A binder at this site had to meet two kinds of chemistry at once: aromatic and methionine side chains that favor burial, and neighboring acids and arginines that need water or a polar partner. The target was a bacterial death-on-curing family toxin from a type II toxin-antitoxin system.

Target sequence: MTHDFPNLEEVIAMQKSLIEEFGGAIGIRDQASLESALLRPQIGYYDSIVQEAAALMESLAVNHPFIDGNKRTAFFVTDAFLRMNGHHIVCDNDEAYTFFITLFENNSFRFDNLVPWLDDKVRPTTENCKLRIEDSK

The starting design, an 88-residue helical minibinder: MSLMEEILEEAKKVTKIIKENPKSVPEKLKRATRELLRRVRIFESRPTTHAIFYPGNTPGEKEIKRDMREFTKELGDFGDELTELLKN

The predicted pose of the binder on its target:
């Protein structure tokens, strides 16, 4: 019923990890925006994990709670959320990059555009043994 | 040492400790291990983010991506093992 979301401390650690590996400034630009971005998907009346994921991704990217890496953190947190709840994204990496960057550049990184994409790409994880997402292009 | 490397090293240490005395794991260690396991599962997803947002296919970049996948597999294997050890 209720899905498990990354908490505030975990999301901060996730942003720090991305910045340490890939550059930028570590840190929170707006604490209240970060707290709101994490809370809103959890208290909203969403019909599916896909809608919750879209709300989470939009909130983190749009609220701009971190100094740097808001887009990358939004994806990372949302991907982790899906995996924590027995789901995963199946998508070609170049297609995903193009999709997200195009939405961001066109100011259309919004729930209504994210839901159809996630609905198409999110799958239940049915193998609990050692097998992982197997492919890369 | 990066955060992901710290998580893997802690997972290795905890797994070893539990395996040495699997029948008498203190409750305090069980709680710490459950917190560690959440971090393990969260950071298993990082190679996907890297693959999407840091494209590149030079031989050096392919090696980095391969190393990251291998690291993530190792992290996941410890996560799976910790999950089994906590069932007792």
């Amino acid at each position: 019923m209720t899905h498990d979301f990354p908490n505030l401390e975990e999301v901060i650690a996730m942003q720090k990890s991305l910045i340490e590996e890939f550059g930028g400034a570590i840190g929170i630009r707006d604490q209240a925006s970060l707290e709101s971005a994490l809370l809103r998907p959890q208290i909203g009346y969403y019909d599916s994990i896909v809608q919750e994921a879209a709300a989470l991704m939009e909130s983190l990217a749009v609220n701009h709670p971190f100094i740097d890496g808001n887009k990358r953190t939004a994806f990372f947190v949302t991907d982790a959320f899906l995996r924590m709840n027995g789901h995963h994204i199946v998508c070609d990496n170049d297609e995903a990059y193009t999709f997200f960057i195009t939405l961001f550049e066109n100011n259309s990184f919004r729930f209504d555009n994210l839901v159809p994409w996630l609905d198409d790409k999110v799958r239940p994880t049915t193998e609990n043994c050692k097998l992982r997402i197997e492919d890369s292009k | 040492m990066s955060l992901m490397e710290e998580i893997l090293e802690e997972a290795k240490k905890v797994t070893k400790i539990i395996k040495e005395n699997p029948k008498s794991v203190p409750e305090k260690l069980k709680r710490a291990t459950r917190e560690l396991l959440r971090r393990v599962r969260i950071f298993e997803s990082r190679p996907t983010t890297h693959a999407i947002f840091y494209p590149g296919n030079t031989p050096g970049e392919k090696e980095i991506k391969r190393d990251m996948r291998e690291f993530t597999k190792e992290l996941g294997d410890f996560g799976d093992e910790l999950t089994e050890l906590l069932k007792n």

Each step mutated the best binder so far, called the template. All structures and outcomes came from computation, and none was measured in an experiment.

## Step 1: R46N and F53W

For predicted binding, R46N with F53W was about neutral, and the template stayed. On the binder's second helix, N46 replaced a salt bridge to target E21 with a hydrogen bond. W53 kept target R72 and F75 and added F22, K71, Y97 and F100, while binder Y54 lost its hydrogen bond to target R72. Gains and losses may have cancelled.

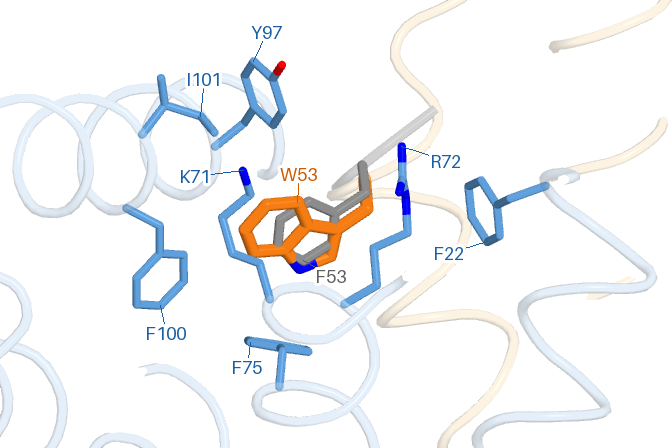
F53W, with the old side chain gray, the new one orange, and target residues including F22, R72, F75, Y97 and F100 blue. Here and below, any dashes link polar atoms that lie close in one sampled model; some don't hold up in repeat predictions, and the text doesn't count them.

## Step 2: L3Y and H50W

The L3Y and H50W variant's modelled grip was hardly tighter or looser than before, so neither mutation was kept. In the first helix, Y3 settled against target A13, which leucine had only grazed, and made a backbone hydrogen bond with target E20. W50 extended histidine's contact with target F22 to E21, but binder Y54 again let go of target R72.

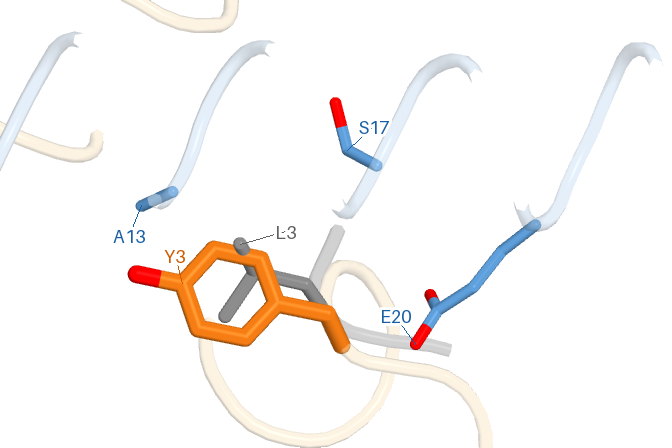
L3Y with target A13, S17 and E20.

## Step 3: T49K and F53Y

The T49K and F53Y variant was dropped, as it was predicted to bind far worse. Binder T49 had rested against target F75 and F76, and binder F53 against target R72 and F75. The variant could not be placed reliably. Adding a charge and a hydroxyl to this aromatic patch was a plausible cause, though their effects were not separated.

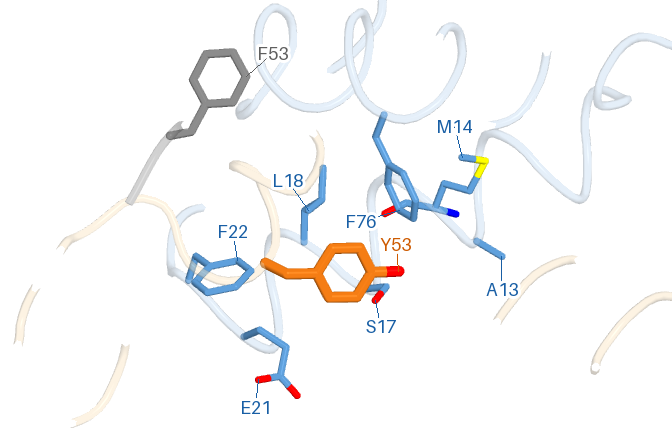
F53Y, laid onto the earlier design's pose, with target residues including M14, L18, E21, F22 and F76.

## Step 4: T49L

Grafting T49L onto the template loosened its predicted grip, and threonine stayed. Leucine kept target F75 and F76 and reached L18, but binder I52 lost target N93 and binder Y54 lost target R72. The larger side chain may have displaced its neighbors despite suiting the nonpolar surroundings.

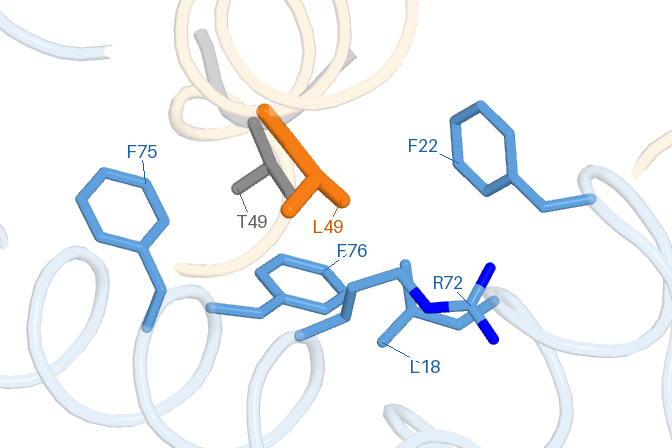
T49L with target L18, F22, R72, F75 and F76.

## Step 5: L3Y and R38L

For computed binding, L3Y with R38L was detrimental, and the pair was discarded. Binder R38, on the second helix, had formed salt bridges with target D4 and E10, whereas leucine touched only target M84. Y3 found no steady partner, and the binder shifted. Lost charge pairing seemed the likelier cause.

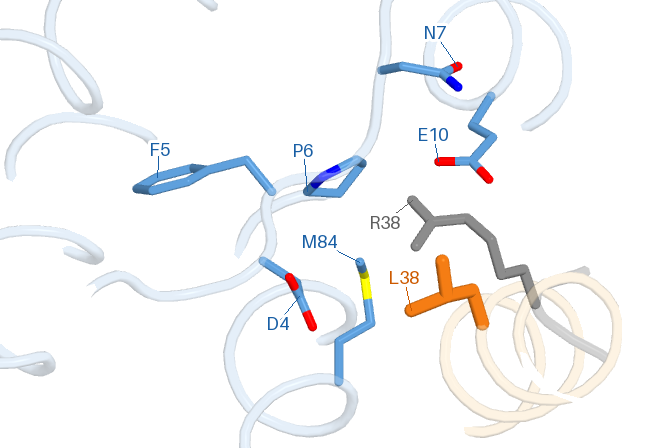
R38L with target D4, F5, P6, N7, E10 and M84.

## Step 6: M68E

The M68E variant's predicted grip was about the same as before, so the template stood. This third-helix methionine had only brushed target F22, and glutamate made no lasting contact. The binder moved, bringing its E44 against target R83 while its F43 left target F76 and its Y54 left target R72.

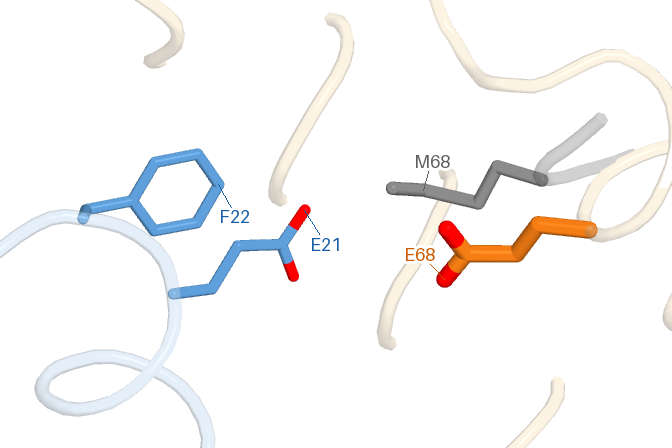
M68E with target E21 and F22.

## Step 7: T15V and T48V

The T15V and T48V variant was a keeper, predicted to bind better, and became the template. Binder position 15 had no steady target contact before or after, and position 48 lay against target F75 in both, so the contacts did not explain the gain. Trading a hydroxyl for a methyl may have suited that aromatic ring, or the binder's own fold.

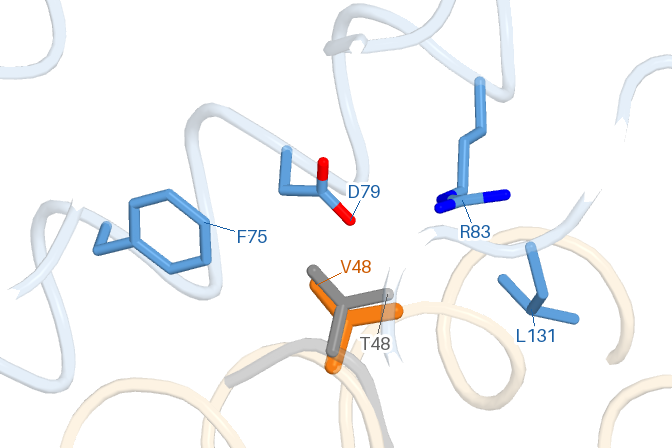
T48V with target F75, D79, R83 and L131.

## Step 8: M1L and F53Y

Grafting M1L and F53Y onto the template greatly loosened its modelled grip, and both were rejected. Binder position 1 gave up only a faint contact with target E21. Y53 retained target R72, F75 and Y97 but lost F100, which phenylalanine reached in this template. The hydroxyl was probably unwelcome among these rings, although F53Y was not tested alone.

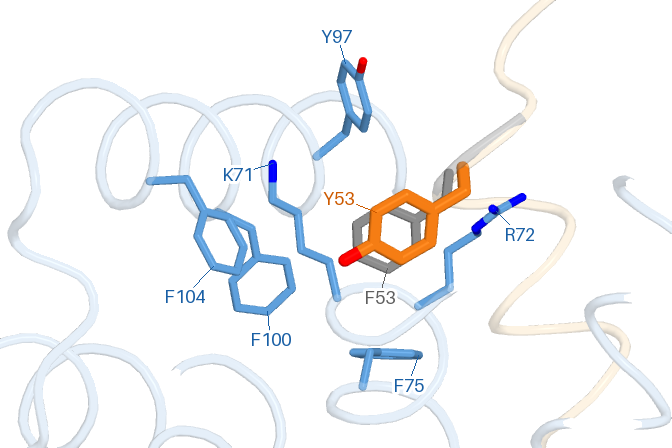
F53Y with target K71, R72, F75, Y97, F100 and F104.

## Step 9: L37V and R41F

For predicted binding, L37V with R41F was strongly beneficial, and both entered the template. On the second helix, V37 met target L131, where leucine had lacked a steady partner. F41 kept arginine's contacts with target R83 and M84 and added N128 and L131.

The binder shifted, bringing its V15 against target L131 and I133 and its K12 into a salt bridge with target E127. The pair seemed to create a nonpolar landing for the target's C-terminal loop, and removing a positive charge beside target R83 may also have helped.

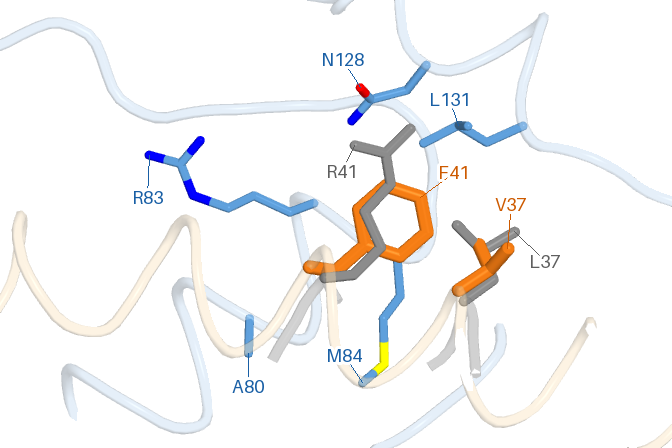
R41F and L37V with target A80, R83, M84, N128 and L131.

## Step 10: R34L and V48A

The R34L and V48A variant's computed grip was far looser than before, and it was set aside. Binder R34 had lain against target I133 and hydrogen-bonded to its backbone, and leucine did neither. A48 only skimmed target F75, D79 and R83. Binder V15, I18 and K19 also lost contacts with target R132 or I133, suggesting damage at both the loop and the aromatic patch.

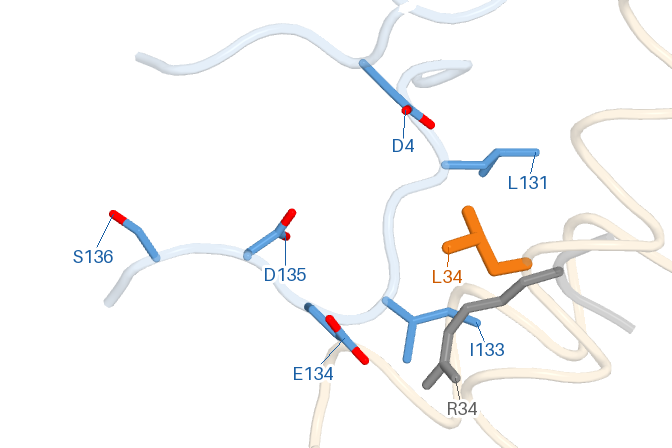
R34L with target D4, L131, I133, E134, D135 and S136.

## Step 11: R38V and S45W

The R38V and S45W variant was dropped, with far worse predicted binding. No dependable model of the complex emerged. Valine could not supply binder R38's salt bridges to target D4 and E10. Binder S45 had nestled among target F76, D79 and A80, hydrogen-bonding to D79 and the F76 backbone, in a space probably too small for tryptophan. Either mutation might have sufficed.

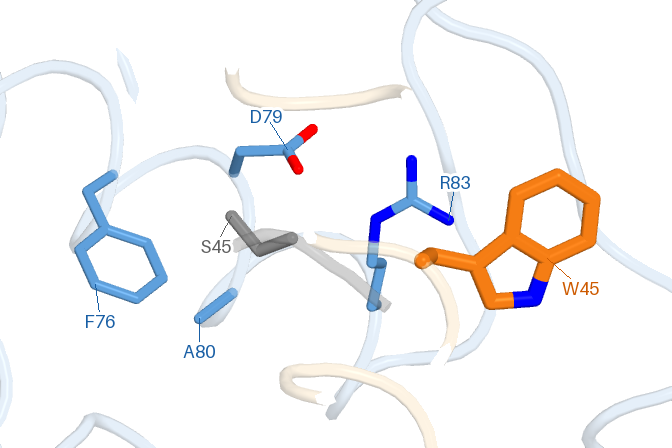
S45W, laid onto the earlier design's pose, with target F76, D79, A80 and R83.

## Step 12: Y54M

Grafting Y54M onto the template sharply loosened its predicted grip, so tyrosine stayed. In the loop after the second helix, methionine kept tyrosine's contact with target F22 and added E21, while binder I42 lost target M84. These modest changes hardly explained so large a loss. A rigid ring may have fitted target F22 or supported the binder's loop better than a flexible chain.

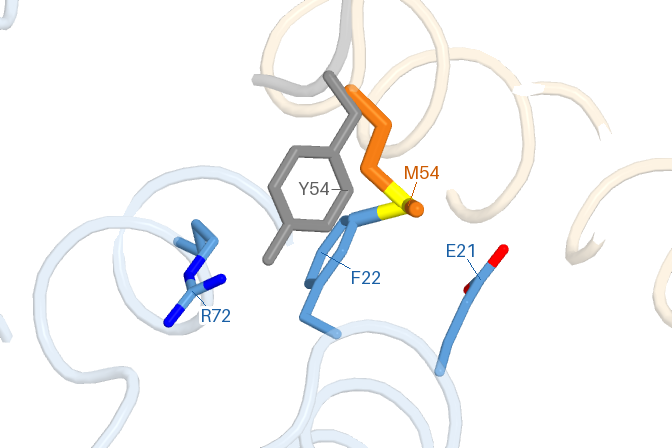
Y54M with target E21, F22 and R72.

## Step 13: F41R and Y54S

For modelled binding, F41R with Y54S was strongly detrimental, and neither was retained. R41 lost target N128 and L131, the binder shifted, and its first helix shed contacts with target E127, L131 and I133. S54 still touched target F22, but without a ring. Both mutations plausibly contributed.

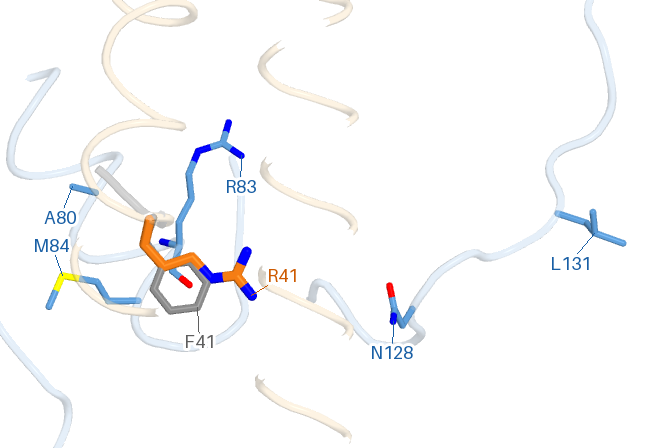
F41R with target A80, R83, M84, N128 and L131.

## Step 14: F41L and F53S

The F41L and F53S variant's expected grip was far looser than before, and the template stood. L41 held only target M84, giving up R83, N128 and L131. S53 hydrogen-bonded to target R72 and touched F22, but left F75 and Y97. The new contacts apparently could not make up for two missing aromatic rings.

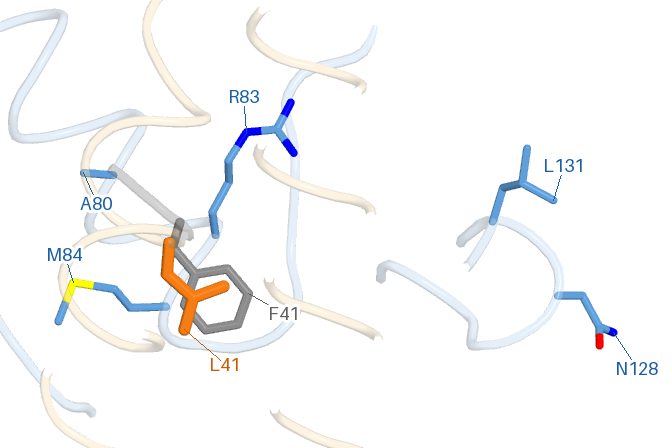
F41L with target A80, R83, M84, N128 and L131.

## Step 15: R38M and E44Q

The R38M and E44Q variant was dropped because it was predicted to bind worse. M38 lay against target P6, E10 and M84, without arginine's salt bridges or its hydrogen bond to the target F5 backbone. Q44 exchanged a salt bridge with target R83 for a hydrogen bond to target N128. Binder R34 took over target D4, F5 and E10 but stopped resting against I133, so the compensation appeared incomplete.

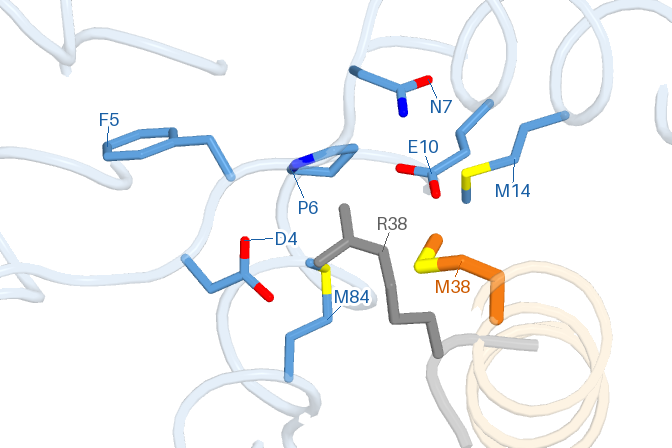
R38M with target D4, F5, P6, N7, E10, M14 and M84.

## Step 16: P59E

Grafting P59E onto the template improved its predicted grip, and the mutation was kept. Neither residue at this third-helix position contacted the target steadily. The only new contact put binder E63 near the like-charged target E20, which did not explain the gain. Replacing proline may have acted indirectly through the helix backbone.

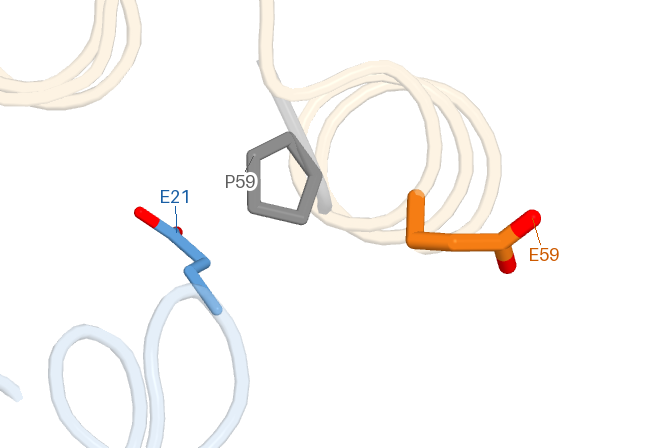
P59E with target E21.

## What the target wanted

The best design carried T15V, L37V, R41F, T48V and P59E. It was predicted to bind far better than the start, with a confidently modelled interface.

Final sequence: MSLMEEILEEAKKVVKIIKENPKSVPEKLKRATRELVRRVFIFESRPVTHAIFYPGNTEGEKEIKRDMREFTKELGDFGDELTELLKN

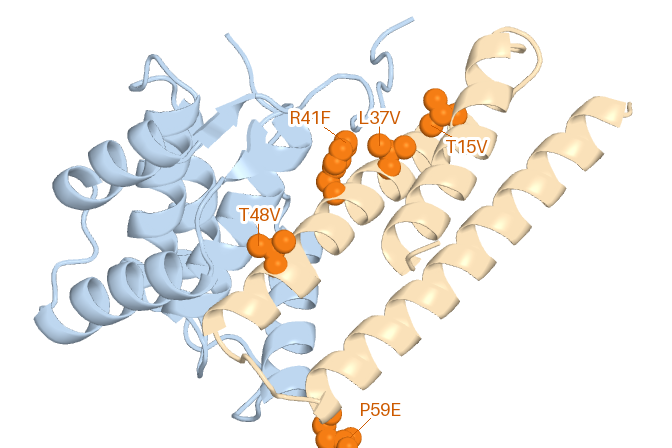
The whole final complex, with the target pale blue, the binder pale orange and side chains that differ from the start as orange spheres.

The predictions favored an interface carried by the binder's second helix and the loop after it. At one end, binder I52 and F53 covered the patch around target F75 and Y97, with Y54 against target F22. Position 53 appeared to need a largely nonpolar ring: tryptophan was tolerated, whereas variants with tyrosine or serine fared far worse, always alongside another mutation. Single mutations supported tyrosine over methionine at binder position 54, threonine over leucine at 49, and glutamate over proline at 59.

Toward the other end, the models favored binder V37 and F41 together against target L131, with binder V15 and R34 beside target I133. The valines at binder positions 15 and 48 likewise earned their place as a pair.

The favored designs also kept polar partners for the target's acids, notably binder R38 for target D4 and E10 and the small S45 for target D79. Every variant lacking R38 had weaker predicted binding, though each carried a second mutation. Overall, the predictions argued against removing that charge, adding bulk at binder positions 45 or 49, or giving up the rings at 41, 53 and 54.